# Side-chain swaps in a nanobody against a bacterial nucleotidyl transferase domain

A leucine on one strand of the target plays a double role at the binding site: its backbone hydrogen-bonds to the nanobody's CDR3 loop, while the residue also supports an aromatic ring from that loop. The target is a bacterial polymerase nucleotidyl transferase domain-containing protein, and the binder is a 125-residue nanobody.

Target sequence: MKTSIDKAREYADVLRTKLGARLMSVVLFGSQARGDAREGSDYDFLVVVDKRTQDVREAVLDAGVEMLNRYDQLFGALLYSEAEWQESRRFPIGWNIQREGIVL

Starting binder: DVQLVESGGGLVQPGGSLRLSCAASGRTFSKYYMGWFRQAPGKEREFVVAITTDGNTYDAVSLEGRFTISRDNAKNTVYLQINSLRPEDTAVYYCASLLYIAADLSEVEEGAAYWGQGTLVTVSS

Modelled complex:
């Protein structure tokens, strides 16, 4: 039986396969990262890429669809470029992810 | 697949309020981030507000908090409450299911998987 973290790592692996070097970081956050998720709860990820080009955006969409089809659960993402993430670390959303996130 | 049907559009006066509904069918609604978008005549479609499955919201800064999204998972329905309506809010309003939310809110549309057909809101001057 796969744990929540096993499924989260699986999503990260799908992203790595599709994005290669374009993928800078994948961070699980929200209820799954805090350990207070209910059974069947969705996943929240920060996905940081070098640039949010169209092919990168399509790959992230496809990864989400693949995981949804696999588990019937949303593997939802906040999709940031490296530059955008550096700016967001200065605001509450960035603080929350930095505080509770699990780097995958 | 998800099918989305918006309703609740119509003619309203400036300063008024309106509540739009988006009924989802197909896969369970709780499996998607959801968003509202709008397209004014002659303009590109723009992001209004989104909600995660846990109820966190992301809204376009330029809209000054006049737009509130909510969801009712038991009814597979998302709502858009529009307050203090202005003539520039005249647009076709679309709901969409999202697999991701881009950091640049002008580009949130790229994360949309499924779209409704839209409902027209007209704010008379």
């Amino acid at each position: 039986m796969k744990t929540s973290i096993d499924k989260a790592r699986e999503y990260a692996d799908v992203l790595r396969t599709k994005l290669g070097a374009r993928l800078m970081s994948v961070v699980l956050f929200g209820s799954q990262a805090r350990g207070d998720a209910r059974e069947g709860s969705d996943y929240d990820f920060l996905v940081v890429v070098d640039k949010r080009t169209q092919d990168v955006r399509e790959a992230v969409l496809d990864a989400g669809v693949e995981m949804l089809n696999r588990y019937d659960q949303l593997f939802g993402a906040l999709l940031y470029s490296e530059a955008e993430w550096q700016e967001s670390r200065r605001f509450p959303i960035g603080w929350n992810i930095q505080r509770e996130g699990i780097v995958l | 697949d998800v099918q989305l049907v918006e309703s609740g559009g119509g003619l309203v006066q400036p300063g008024g309020s309106l509540r739009l509904s988006c009924a989802a069918s197909g896969r369970t609604f709780s499996k998607y981030y959801m968003g509202w978008f709008r397209q004014a005549p002659g303009k590109e479609r723009e992001f209004v507000v989104a909600i995660t499955t846990d109820g966190n919201t992301y809204d376009a800064v330029s809209l000054e908090g006049r737009f509130t999204i909510s969801r009712d998972n038991a009814k597979n329905t998302v709502y858009l409450q529009i307050n203090s309506l202005r003539p520039e809010d005249t647009a076709v309003y679309y709901c969409a299911s999202l697999l991701y939310i881009a950091a640049d809110l002008s580009e949130v549309e790229e994360g949309a998987a499924y779209w409704g057909q839209g409902t027209l809101v007209t704010v008379s001057s």

All structures and outcomes here are computed predictions, untested by experiment. Numbering is sequential along each chain and follows no antibody scheme.

That leucine is target L79. Binder I101 and A103 pair with its backbone, and binder Y100 lies between its strand and a neighboring helix. Each step makes one or more swaps in the parent, the best binder so far.

## Step 1: R27->K/D104->F/E110->S

In CDR1, R27 rests on target L68 and hydrogen-bonds to N69. In CDR3, D104 forms a salt bridge with target R52 near E84, and E110 lies against target R57. With these swaps, the binder is predicted to bind less avidly. The variant has no reliably modelled position, so contacts cannot explain the loss, and the starting design remains the parent.

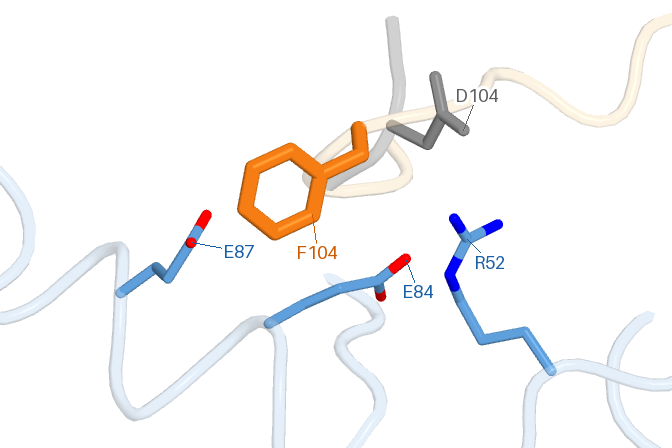
Binder D104->F beside target R52, E84 and E87, with the old side chain gray, the new one orange and target residues blue. In every panel, a dashed line is a polar contact in that particular model; a bond that most other predictions lack is treated as absent in the text.

## Step 2: S30->D/Y33->F/E107->M

In CDR1, S30 grazes target D42, while Y33 hydrogen-bonds to target D44 and covers L74 and G76. Binder E107, in CDR3, pairs with target R52. If this variant is tested, it should come out behind the parent. Its placement is also uncertain. The swaps remove a hydrogen-bonding hydroxyl and a salt-bridging charge and put an acid near target D42; any of these could contribute, and none is kept.

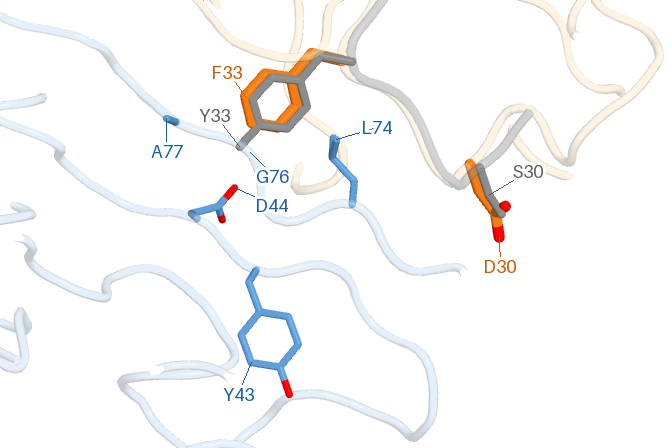
Binder Y33->F and S30->D with target Y43, D44, L74, G76 and A77.

## Step 3: A103->G

Besides its backbone bond to target L79, A103 in CDR3 presses against target Y80 and E84. For the A103->G variant, the interface is predicted to bind better, making this the new parent. Glycine keeps the backbone bond and gives up the other contacts. Binder R27 also loses its bond to target N69, and binder L99 leaves target V65. Since contacts are only lost, the gain may reflect relieved crowding or greater backbone freedom.

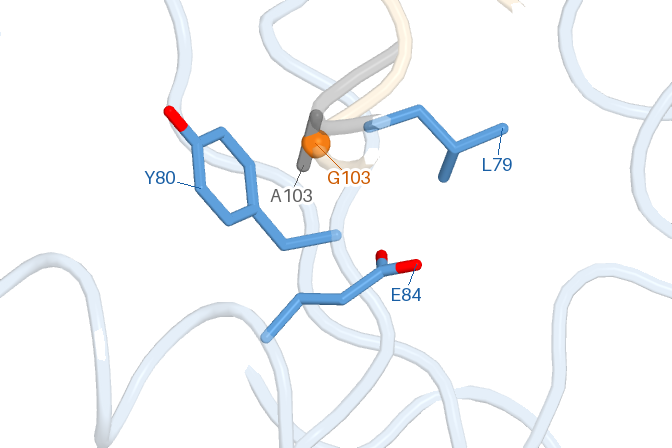
Binder A103->G with target L79, Y80 and E84.

## Step 4: I101->L

Binder I101 makes backbone hydrogen bonds to target A77 and L79 and rests on L78. Binding to the target, given I101->L, is expected to drop, so isoleucine stays. Leucine preserves those contacts and binder R27 regains target N69, but binder Y58 loses target L78. The β-branched isoleucine may better support a strand-like backbone and the packing beside it.

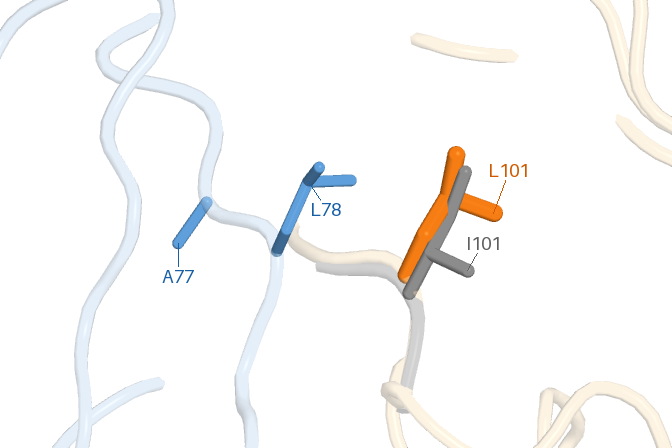
Binder I101->L with target A77 and L78.

## Step 5: S30->M

Binder S30 sits at the rim, just brushing target D42. With S30->M, the binder is expected to bind just as before. Methionine makes equally little contact, which suggests that the longer side chain finds nothing to grip. The parent is unchanged.

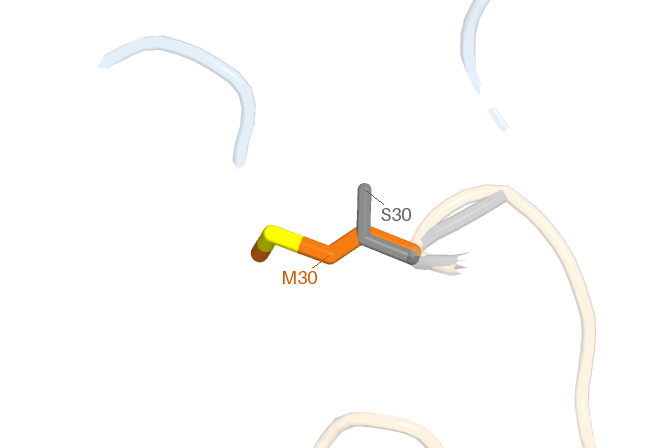
Binder S30->M, with no target residue near enough to draw.

## Step 6: K31->E/Y58->F/E110->R

In CDR1, K31 engages target D72 through a salt bridge and a hydrogen bond to its backbone. In CDR2, Y58 touches target L78 and I93, while binder E110 now bridges target R52 and R57. If tested, this combination should fall behind the parent, and it is dropped.

Binder E31 lies near the acidic target D42, binder R110 meets the basic target R57, and binder F58 retains only target L78. New CDR2 contacts with target R34, D44 and I93 do not compensate. Trading salt bridges for repulsion is a plausible cause, though no swap is isolated.

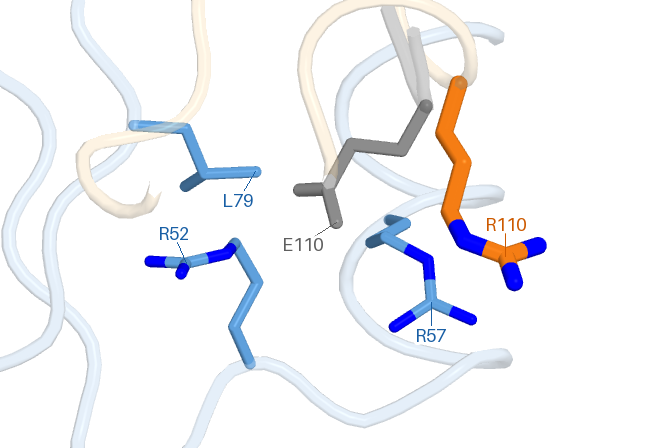
Binder E110->R with target R52, R57 and L79.

## Step 7: E110->T

Binder E110 leans on target R57 and forms salt bridges with it and R52. For the E110->T variant, the modelled interface binds no differently, and the parent stands. Threonine loses the bridges but still touches target R57, and binder A102 reaches target R52. These charge pairs may be worth little, as is common where water competes for them.

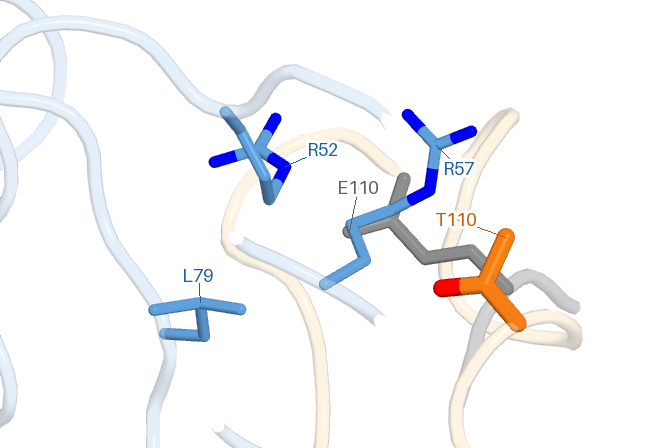
Binder E110->T with target R52, R57 and L79.

## Step 8: Y58->F/L99->I/Y100->F

Binder Y58 contacts target L78 and I93. In CDR3, L99 touches target L61, and Y100 sits among target V60, L61, A77 and L79. Given these swaps, predicted binding rises, and all three pass into the parent.

Binder I99 adds contact with target G64 and a backbone hydrogen bond to A77. Binder F100 keeps the tyrosine's neighbors and adds target R57, while binder F58 loses target I93. Target R52 gains contact with binder A102 and loses its bridge to binder E110. Longer strand pairing and a less polar ring in a hydrophobic patch could both help, but their shares cannot be separated.

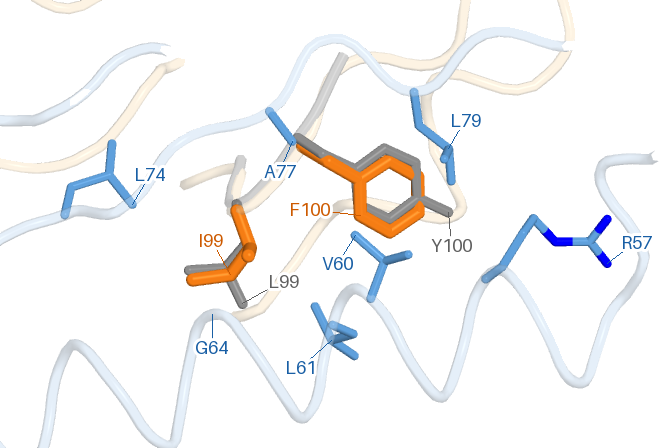
Binder Y100->F and L99->I with target R57, V60, L61, G64, L74, A77 and L79.

## Step 9: F100->V

The ring of binder F100 spans target R57, V60 and L61 on the helix and A77 and L79 on the strand. With F100->V, the binder is predicted to hold the target less tightly. Valine loses target R57 and A77, although binder I99 picks up target L74 and binder E107 meets target R57. Valine is probably too small for the space, and phenylalanine stays.

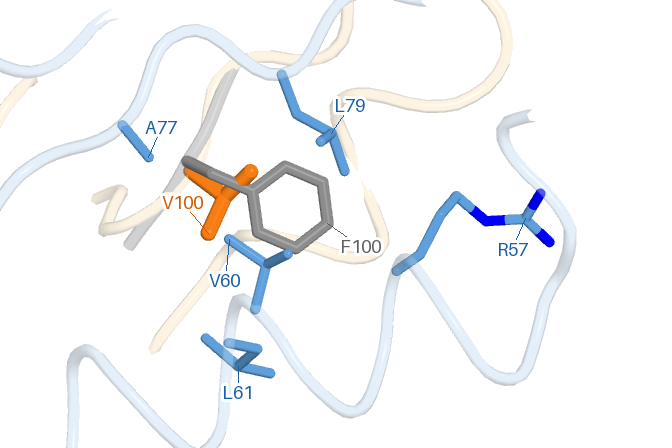
Binder F100->V with target R57, V60, L61, A77 and L79.

## Step 10: L98->I

Binder L98, early in CDR3, has only marginal contact with target L74. If L98->I is tested, it should trail the parent. Isoleucine's contact is just as marginal, so the interface offers no explanation. Leucine is retained.

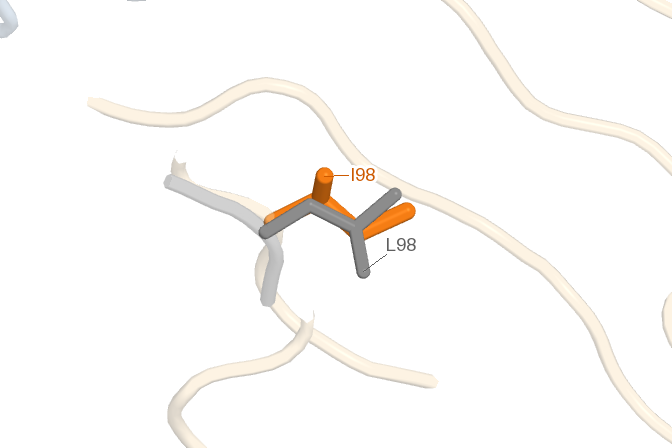
Binder L98->I, with no target residue close enough to show.

## Step 11: F58->M

Binder F58 lies against target L78. For the F58->M variant, the interface is computed to bind worse, and the swap is discarded. Methionine only skims target L78 and Y80, and binder D54 comes near the like-charged target D42. A rigid ring probably covers this leucine better than a flexible chain does.

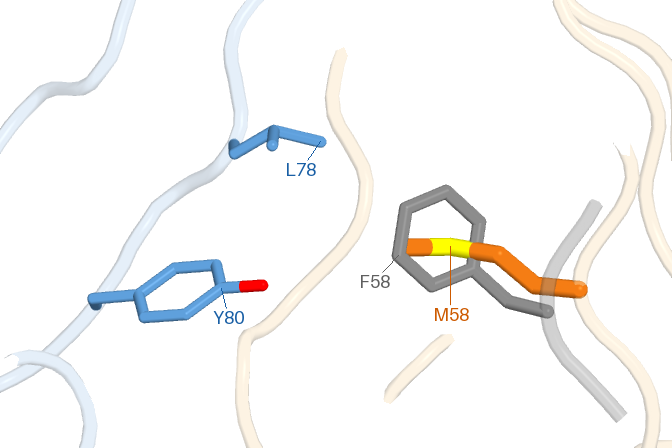
Binder F58->M with target L78 and Y80.

## Step 12: D104->L

In the parent, binder D104 sits close to another acid, target E84. Binding, given D104->L, is predicted to weaken. Leucine removes the apparent repulsion but scarcely reaches target R52 or E84. A hydrophobic side chain may be poorly suited to these charged surroundings, so aspartate remains.

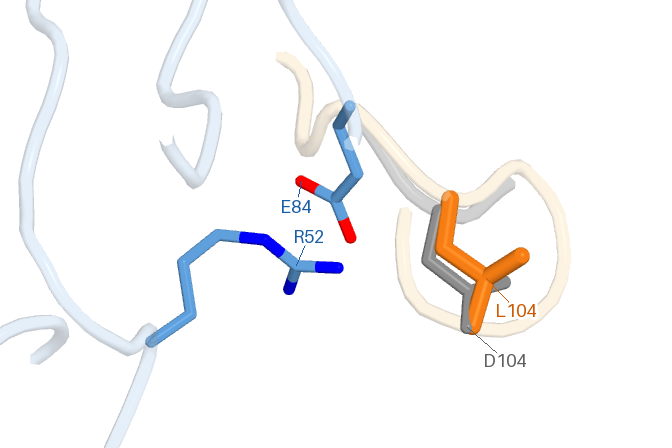
Binder D104->L with target R52 and E84.

## Step 13: A113->L

Binder A113, late in CDR3, has no consistent contact with the target. With A113->L, the binder is predicted to bind more avidly, and this variant becomes the parent. Leucine reaches V65 on the target helix, probably extending the buried hydrophobic surface across a gap that alanine cannot span.

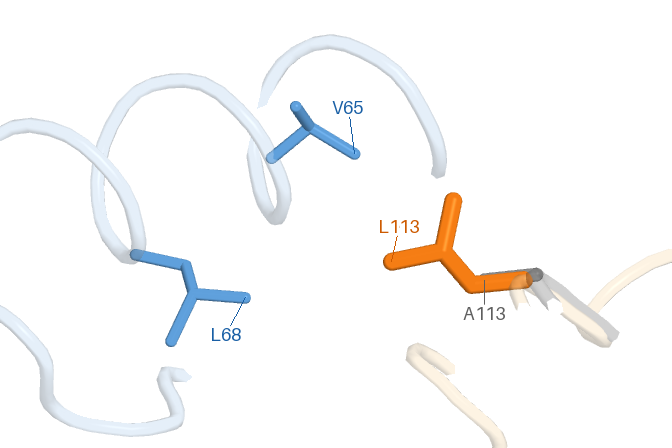
Binder A113->L with target V65 and L68.

## Step 14: E110->S

Binder E110 still rests on target R57 and pairs with its charge. If E110->S is tested, it should come out level with the parent, which is kept. Serine maintains the contact without the salt bridge. As with threonine, the negative charge appears dispensable.

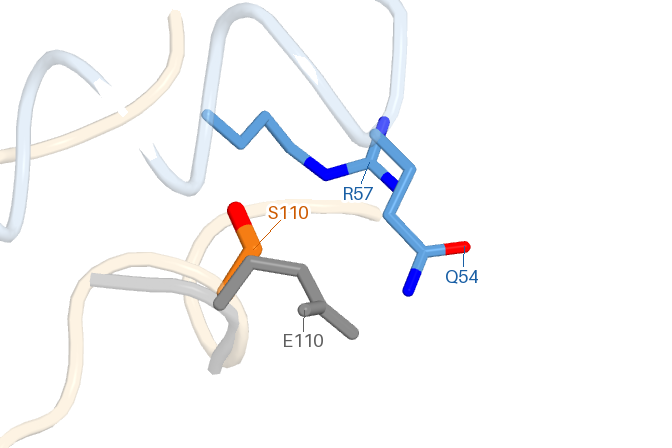
Binder E110->S with target Q54 and R57.

## Step 15: G103->N

Binder G103 meets the target only through its backbone bond to L79. For the G103->N variant, the interface is expected to bind worse, so glycine stays. Asparagine keeps the bond and touches target Y80 and E84, as alanine does. Binder A102 leaves target R52, binder D104 leaves target E84, and binder E107 settles against target R57, suggesting that the added bulk displaces the loop.

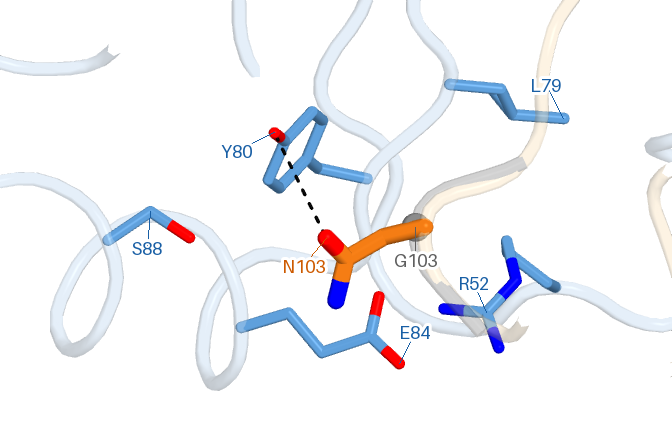
Binder G103->N with target R52, L79, Y80, E84 and S88.

## Step 16: G103->L

The same binder glycine, bonded to target L79, is now swapped for a hydrophobic residue. Given G103->L, predicted binding drops sharply, and the parent again stands. The contacts shift just as they do with asparagine and do not explain the larger loss. Glycine's advantage over alanine, asparagine and leucine suggests either little room beside target Y80 and E84 or a backbone shape that side chains hinder.

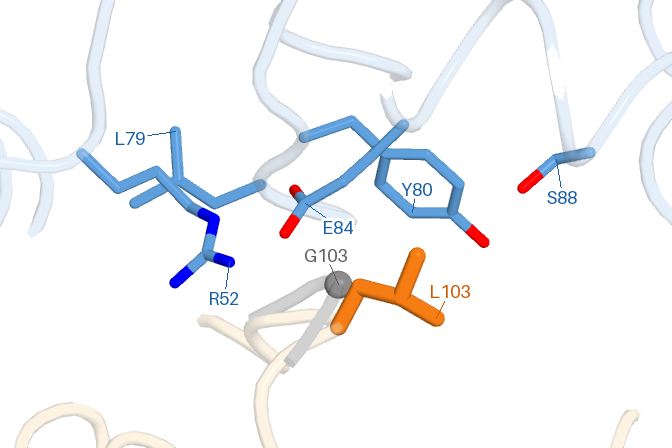
Binder G103->L with target R52, L79, Y80, E84 and S88.

## Step 17: Y32->E

Binder Y32, in CDR1, rests on target L68. With Y32->E, the binder is expected to bind much as before. Glutamate gives up that contact and lies near the acidic target D42, while binder D54 gains a salt bridge to target R34 and approaches the like-charged target E100. Gains and losses may cancel, and the swap is not adopted.

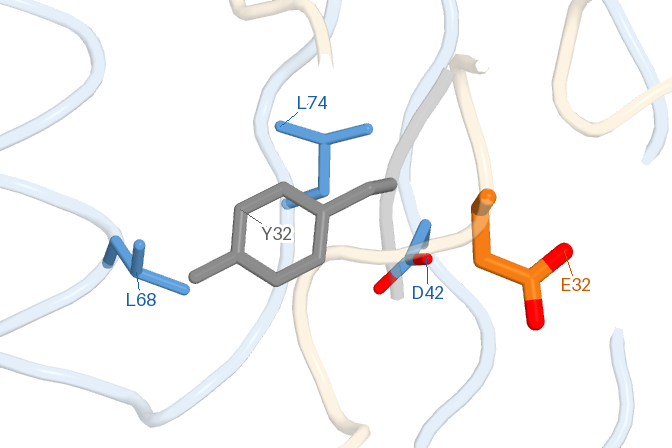
Binder Y32->E with target D42, L68 and L74.

## The resulting design

The best design is the parent from step 13, carrying Y58->F/L99->I/Y100->F/A103->G/A113->L. It is predicted to bind far better than the start, though confidence in its modelled interface is moderate.

Final binder: DVQLVESGGGLVQPGGSLRLSCAASGRTFSKYYMGWFRQAPGKEREFVVAITTDGNTFDAVSLEGRFTISRDNAKNTVYLQINSLRPEDTAVYYCASLIFIAGDLSEVEEGALYWGQGTLVTVSS

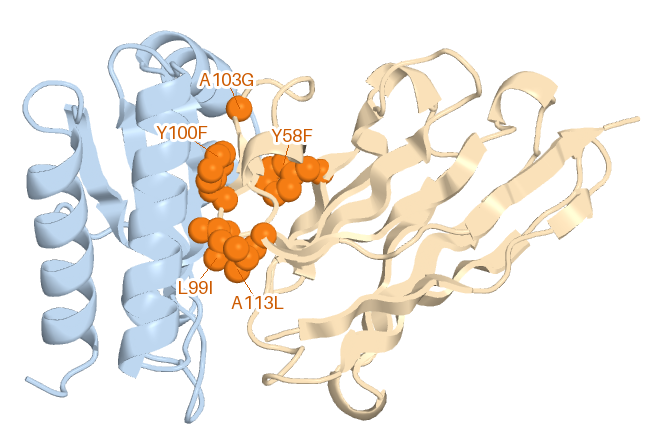
The whole final complex, with the target pale blue, the binder pale orange and side chains that differ from the start as orange spheres.

## What this target wants from a binder

The predictions favor a CDR3 that pairs its backbone with target A77 and L79 through binder positions 99, 101 and 103. They prefer isoleucine to leucine at 101, an aromatic ring to valine at 100, and glycine to every alternative tried at 103. Isoleucine at 99 fits, although its own contribution is not isolated. Around this core, they favor a ring at binder position 58 against target L78 and a leucine at 113 reaching target V65.

Binder Y33 against target D44 and binder E107 against target R52 and R57 supply polar contacts, but neither is swapped alone. Binder positions 30, 32 and 110 tolerate the single swaps tried.

The predictions argue against bulk at binder position 103, leucine in place of D104, isoleucine in place of L98 and, less certainly, charge reversals at 31 and 110. Added contact appears useful where it fills a gap beside the target helix and costly where it crowds the paired strand.